Client: What is the target?

Consultant: A ferric uptake regulation protein from a Gammaproteobacteria bacterium. The outcomes we discuss are predictions drawn from modeled target–binder complexes, not measurements.

Client: The target sequence is: MIDLVYIAILKANRLRPTTVRLAVLSVMSDYEEGTHFTIEKIFDDLISSGVRKSVGSIYRTLKEFEDSGIVIRHQFDSIGTVYESNTGPDHDHTVCVVCGKIKEFYKPEFDSLRKEVVSESKGRLIKHTQTLYVMCEDCL

My starting 65-residue minibinder is: QSRRRRRRRREARRLLAEAFREVLREYGISEDEIADGEVSSARLRRVVREAFRLYRRLRRRRRRR

In silico complex, binder last:
């Protein structure tokens, strides 16, 4: 059954269910919800599970998943590139500039303010991103 | 530490499979239809989205225990 889930995800996004794509999905699905991971982290986890693919192959797969919407790629100042599964509702991030800790947040009041700003421009909101760079409690 | 990760992985996989099977039942879609490519990408996208919504709900229930 679980392999059928991964096949369905790939077919839903018009991707053939190749061995490397299935392996990447399997490792990603084992992460806790809201996990942000680097390519190095997922590569190490794939090697540990017995997958023998190059980092370049994994990078290409993550690029395909980003382009199809299976993963979200973030470029955060001071910590670089991280990925997360695109399986939950939209959210924003805080990033600690000292230790790199990433936390997700959602405040509907920001949605209201964003709608107000877009209304003033007489446009339509397509996408937003919001990152608050902070010094976390542990780093104060 | 590795033992705890393996248990969490097995539990997460079971919950996701359970959610997926439930949504397939609700949509009247068989596993063979998915494997054979008889379900449109748009319909599969809805199934996958609903399965993850149910999975997250099931996970929240398990955490309260």
């Amino acid at each position: 059954m679980i392999d059928l889930v991964y096949i369905a995800i790939l077919k839903a996004n018009r991707l053939r269910p190749t061995t490397v794509r299935l392996a990447v999905l399997s490792v990603m699905s084992d992460y806790e919800e809201g996990t942000h991971f680097t390519i190095e982290k997922i590569f190490d986890d794939l090697i540990s599970s017995g997958v023998r693919k190059s980092v370049g192959s994994i990078y290409r797969t993550l690029k395909e998943f980003e382009d199809s919407g299976i993963v979200i790629r973030h470029q955060f100042d001071s910590i670089g590139t991280v990925y997360e599964s695109n399986t939950g509702p939209d959210h924003d991030h805080t990033v600690c500039v000292v230790c790199g800790k990433i936390k997700e947040f959602y405040k509907p009041e920001f949605d209201s303010l964003r709608k107000e700003v877009v209304s003033e421009s007489k446009g339509r909101l397509i996408k937003h991103t919001q990152t608050l760079y902070v010094m976390c409690e542990d780093c104060l | 530490q590795s033992r705890r990760r393996r248990r969490r992985r097995r539990e997460a996989r079971r919950l996701l499979a359970e959610a997926f099977r439930e949504v397939l039942r609700e949509y009247g879609i068989s596993e063979d239809e998915i494997a054979d490519g008889e379900v449109s990408s748009a319909r599969l996208r809805r199934v996958v989205r609903e399965a993850f919504r149910l999975y997250r709900r099931l996970r929240r229930r398990r955490r309260r225990r």

Where does it sit?

Consultant: Along the target's N-terminal helix, including I2, L4, V5, A8, I9 and A12, and against the acidic D30, E32 and E33 and the loop at T87. Each variant mutates the template, meaning the best design so far.

Client: In binder helix 1, A12 has no steady contact and A17 touches target M1. If I introduce A12→R and A17→V, does binding go down?

Consultant: No, it is predicted to go up, making this the template. R12 forms a salt bridge with target E32 and a hydrogen bond to the D30 backbone, while V17 covers target M1 and I2. Either mutation could help.

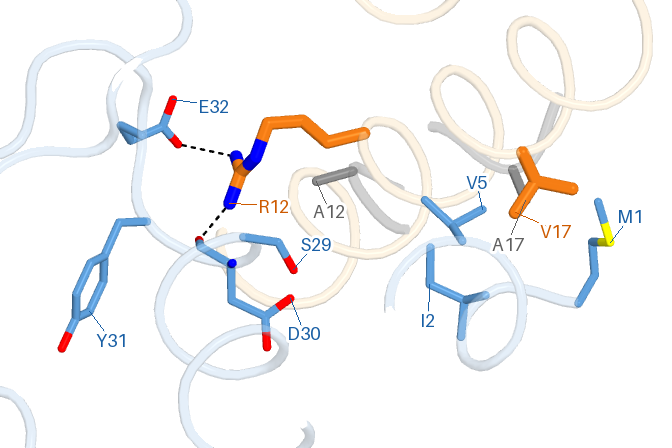
A12→R and A17→V near target M1, I2, D30 and E32, with old side chains gray, new ones orange and target residues blue. These views use one predicted model apiece and draw its polar contacts as dashes; the discussion ignores those that don't recur across predictions.

Client: Binder A19 is free, R45 touches target A12, F52 meets target I9 and T87, and R59 grazes target E33. Is A19→G, R45→Q, F52→L, R59→V predicted to strengthen or weaken binding?

Consultant: To weaken it, so the template stays. Q45 keeps its contacts, but L52 leaves target I9 and R12 loses its salt bridge. Glycine may also loosen helix 1.

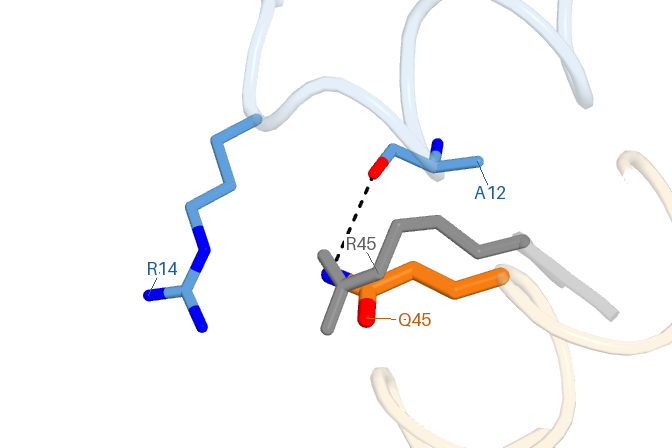
R45→Q beside target A12 and R14.

Client: Binder R9 and R13 contact target D30, L16 meets V5, and E31 meets M1 and L4. Predict the consequence of R9→N, R13→W, L16→S and E31→F.

Consultant: Probably much weaker engagement. The binder adopts a different pose, with W13 against target I9, N13 and I70. Losing both charge pairing and nonpolar packing may undo the original fit.

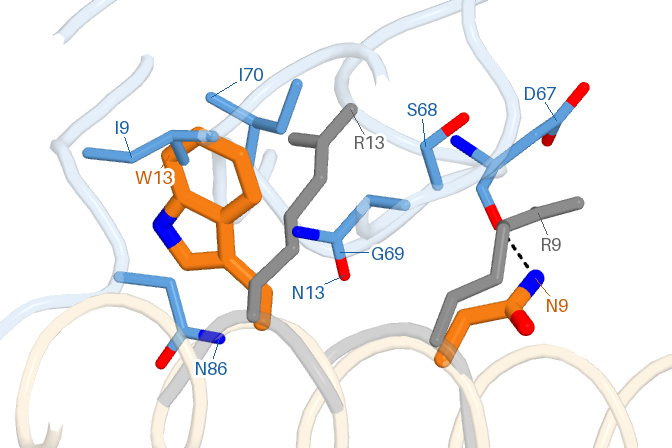
R13→W and R9→N near target N13, S68 and I70, with the old binder overlaid on the new pose.

Client: Binder R9 touches target D30, R12 pairs with E32, and F52 covers I9 and T87. Do R9→M, R12→M and F52→G reduce binding?

Consultant: Yes, in the prediction. M9 still touches target D30, but M12 and G52 hold nothing steadily, so those two are the likelier causes.

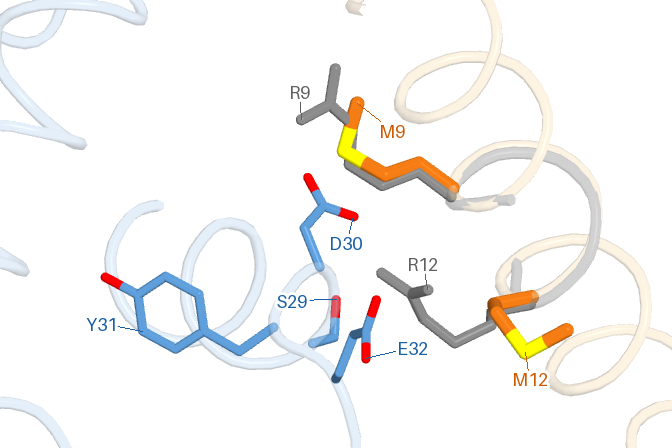
R12→M and R9→M near target D30 and E32.

Client: Binder R13 pairs with target D30, and S41 in helix 3 touches target A12. Are R13→S and S41→D deleterious?

Consultant: Yes, severely so in the model. D41 gains a salt bridge to target R14, but S13 only brushes target I2. The new charge pair apparently cannot replace the old.

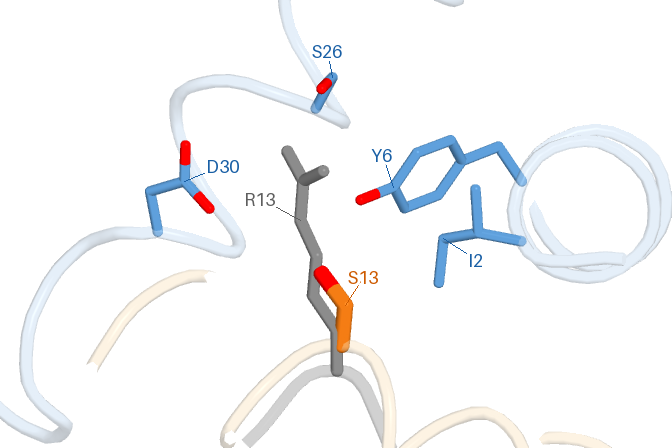
R13→S near target I2 and D30.

Client: Binder F20 rests on target V5 and A8, and R45 on A12. With F20→E and R45→W, does binding go down?

Consultant: Yes, predicted binding drops sharply, and no reliable pose emerges. Burying a carboxylate against nonpolar residues is probably costly, though tryptophan's bulk may contribute.

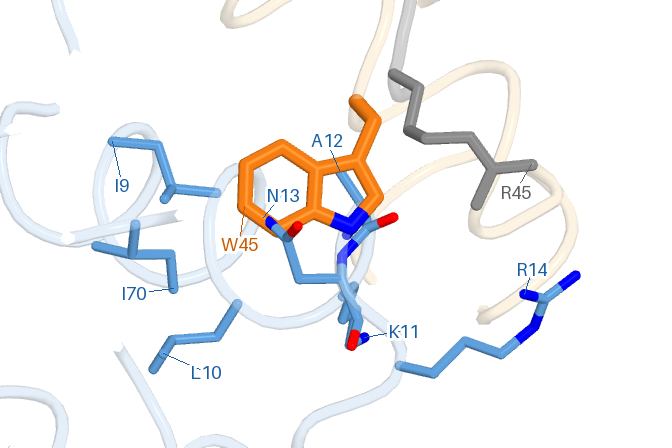
R45→W near target A12, N13 and R14, overlaid on the earlier pose.

Client: Take binder F20, on target V5 and A8, and F52, on I9 and T87. Is F20→Y with F52→L predicted to strengthen or weaken binding?

Consultant: Neither; it stays about the same, and the template stands. Y20 keeps target V5 and L52 keeps T87. Both remain largely hydrophobic, which may suffice.

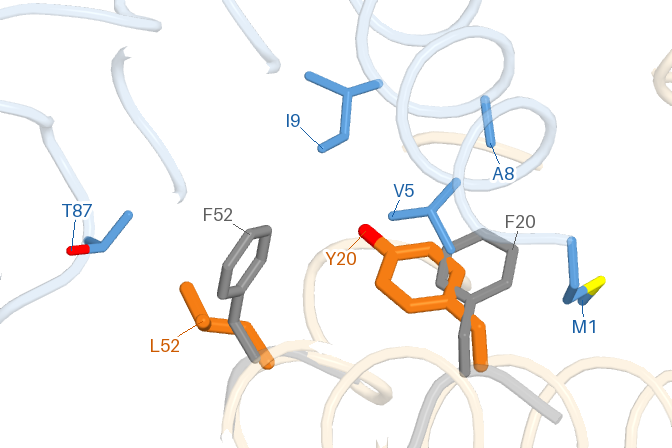
F20→Y and F52→L near target V5, A8, I9 and T87.

Client: Binder R21 touches target M1, I34 in helix 2 meets L4, A8 and K11, and loop residue G37 grazes K11. What follows from R21→L, I34→W and G37→Y?

Consultant: Probably far weaker engagement. W34 lies on target L4, V5 and A8, and Y37 on I7 and K11, but L21 loses M1 and binder E31 loses L4. The large rings may displace their neighbors.

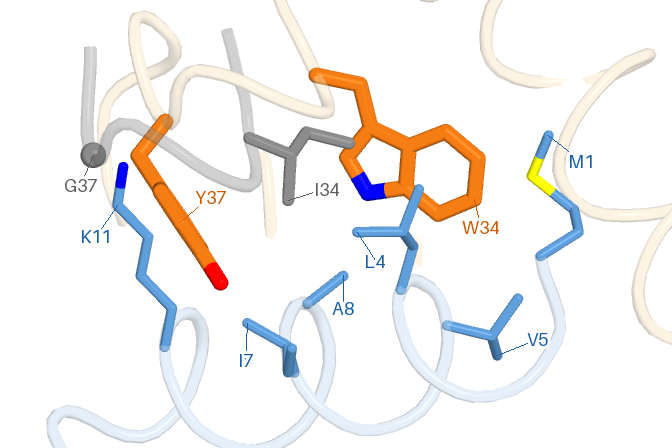
I34→W and G37→Y near target L4, I7, A8 and K11.

Client: Binder R9 and R12 contact target D30, R12 also E32, E31 meets M1 and L4, and S41 meets A12. Do R9→Y, R12→I, E31→G and S41→N reduce binding?

Consultant: Yes, greatly, according to the model, which finds no dependable pose. Losing R12's polar contacts is one plausible cause among several.

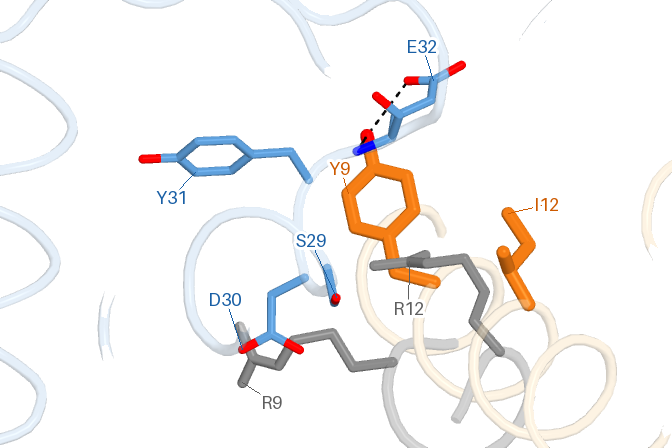
R9→Y and R12→I near target D30 and E32.

Client: Binder R9 touches target D30, R21 touches M1, and F52 touches I9 and T87. Are R9→I, R21→V and F52→Y deleterious?

Consultant: No, they are predicted to be advantageous, and they enter the template. Binder I9 and Y52 keep their predecessors' partners, V21 only skims target M1, and F20 shifts from target A8 to I9. These contacts don't clearly explain the gain.

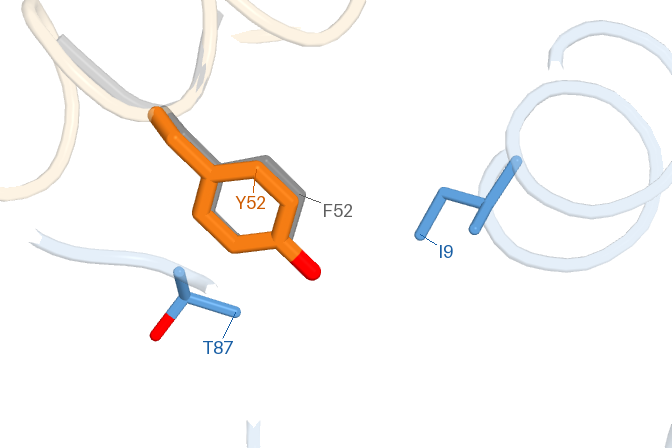
F52→Y beside target I9 and T87.

Client: Binder R13 now contacts target I2 and D30, L16 meets V5, and Y52 meets I9 and T87. If I introduce R13→T, L16→I and Y52→F, does binding go down?

Consultant: Yes, it is expected to drop. T13 loses target D30, I16 hardly reaches V5, and F52 loses T87. Binder R12's salt bridge also goes, so the cost may be shared.

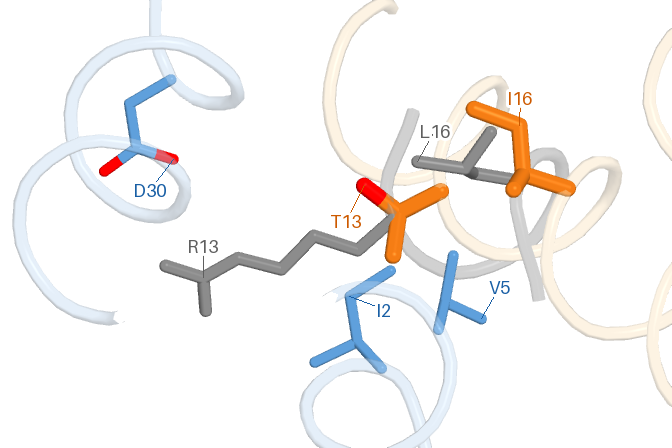
R13→T and L16→I near target I2, V5 and D30.

Client: Binder I9 and R13 contact target D30, F20 meets V5 and I9, and I34 lies along L4 to K11. Is I9→L, R13→E, F20→W, I34→H predicted to strengthen or weaken binding?

Consultant: To weaken it greatly, leaving no trustworthy pose. E13 would likely repel target D30, and W20 and H34 may fit the nonpolar helix poorly.

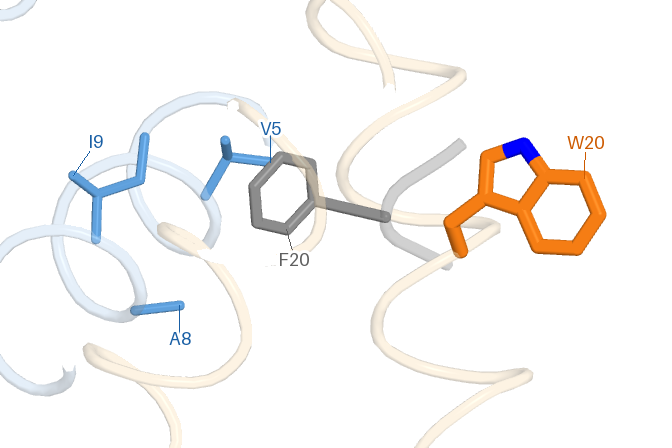
F20→W near target V5, A8 and I9, overlaid on the earlier pose.

Client: Binder R12 holds target D30 and E32, E31 meets M1 and L4, and R56 lies along T87 to P89. Predict the consequence of R12→A, E31→S and R56→H.

Consultant: Probably weaker engagement. H56 preserves the hydrogen bond to target T87's backbone, but binder A12 reaches nothing and S31 loses target M1. The shortened side chains are the likelier problem.

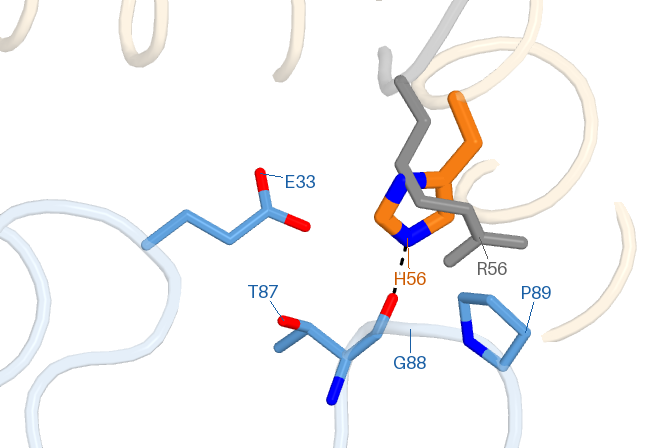
R56→H near target E33, T87, G88 and P89.

Client: Binder R13 pairs with target D30, E31 meets M1 and L4, R45 hydrogen-bonds to N13, and R63 pairs with E33. Do R13→M, E31→S, R45→K and R63→V reduce binding?

Consultant: Yes, computed binding falls. K45 keeps its hydrogen bond, but M13 moves to target S29, S31 keeps only L4, and V63 loses contact. Salt bridges to all three target acids disappear, which probably matters.

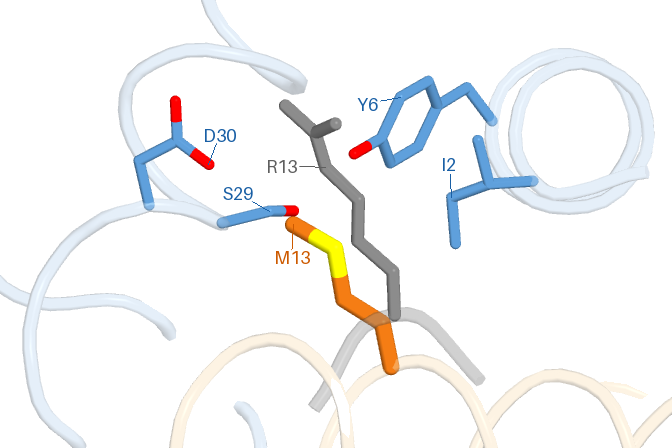
R13→M near target I2, S29 and D30.

Client: Binder F20 covers target V5 and I9, and L44 covers K11 and A12. Are F20→Y and L44→S deleterious?

Consultant: Yes, strongly so in the prediction, with no settled pose. Y20 is tolerated in an earlier variant, so suspicion falls on losing the leucine, although the template differs.

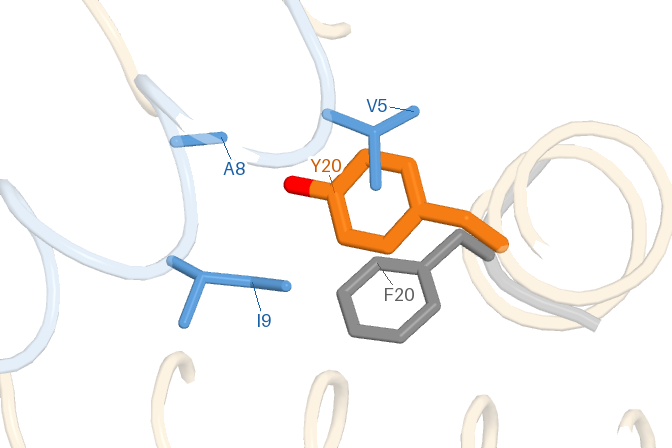
F20→Y near target V5, A8 and I9.

Client: Binder L44 sits on target K11 and A12, and R56 on the T87 loop. With L44→N and R56→P, does binding go down?

Consultant: Yes, steeply in the model, and the pose is uncertain. A polar residue at 44 probably sacrifices hydrophobic packing, and proline may break helix 3.

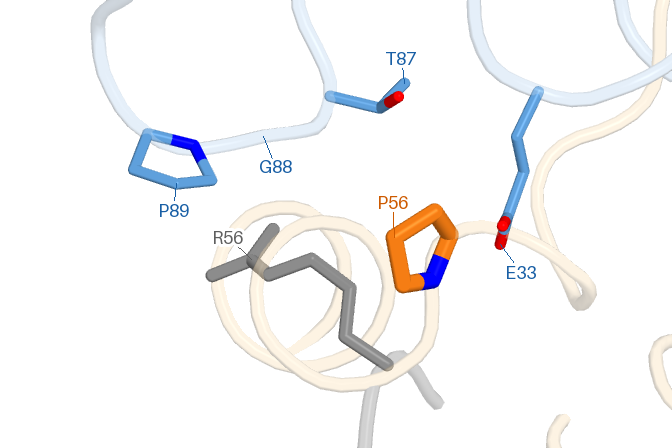
R56→P near target T87, G88 and P89, overlaid on the earlier pose.

Client: Binder R12 holds target D30 and E32, V17 meets M1 and I2, F20 meets V5 and I9, and R63 pairs with E33. Is R12→L, V17→L, F20→A, R63→K predicted to strengthen or weaken binding?

Consultant: To weaken it severely; no convincing pose appears. Alanine likely leaves a hollow over the target helix, and L12 cannot make arginine's polar contacts.

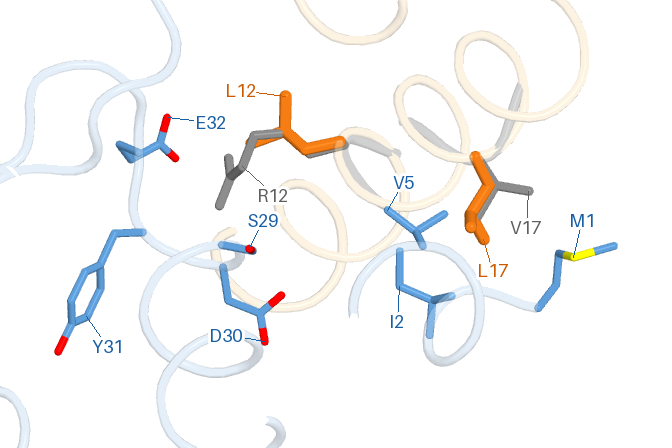
R12→L and V17→L near target M1, I2, D30 and E32, overlaid on the earlier pose.

Client: Binder R5 is free, R8 pairs with target E32, S41 contacts A12 and R14, and R45 hydrogen-bonds to N13. What follows from R5→E, R8→D, S41→A and R45→K?

Consultant: Probably stronger engagement, so this becomes the template. A41 nestles against target A12 and R14, K45 makes only light contact, and binder Y55 gains target E33. E5 and D8 have no steady partner, and both salt bridges to target E32 vanish. The contacts leave the gain unexplained, though acids may stabilize the arginine-rich helix.

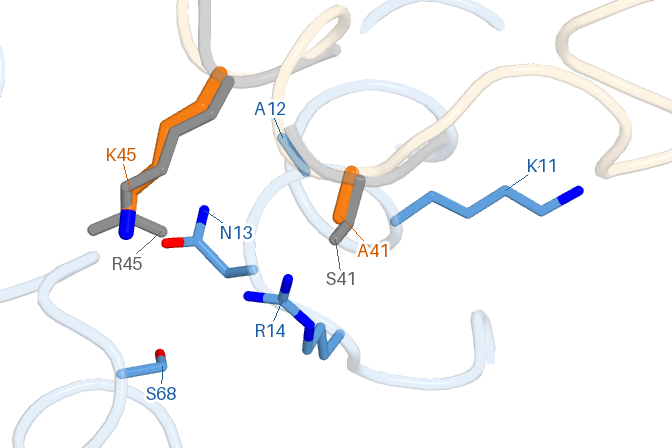
S41→A and R45→K near target A12, N13 and R14.

Client: Which design is best overall?

Consultant: That one, predicted to bind far better than the start, with a confidently modeled interface: QSRRERRDIRERRRLLVEAFVEVLREYGISEDEIADGEVSAARLKRVVREAYRLYRRLRRRRRRR

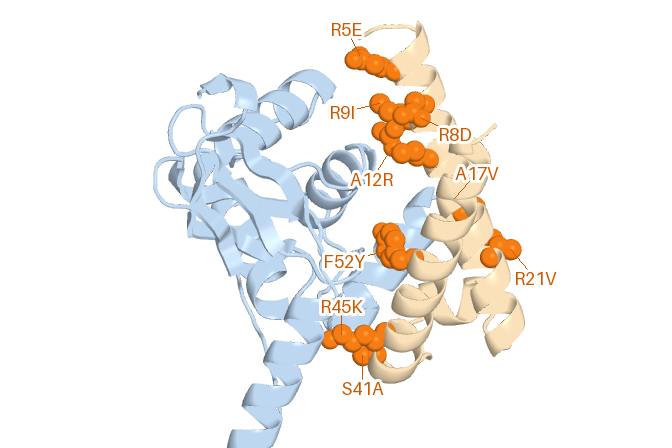
The final complex, with the target pale blue, the binder pale orange and side chains changed from the start as orange spheres.

Client: So what does this target want?

Consultant: The predictions favor hydrophobic cover for its N-terminal helix, from binder L16, V17, F20, I34, L44 and V48, with a small A41 nearby. Binder E31 rests on target M1 and L4, and Y52 spans target I9 and T87.

At the acidic edge, they favor arginines at binder 12 and 13, holding target D30 by its backbone and side chain. Every variant removing either fares worse, although always with other mutations. Binder Y55 and R59 engage target E33, and R56 holds the T87 loop, while salt bridges to target E32 appear dispensable.

They argue against charged or tiny residues at binder 20, polar ones at 44, bulky rings at 34 and 37 together, and proline within helix 3.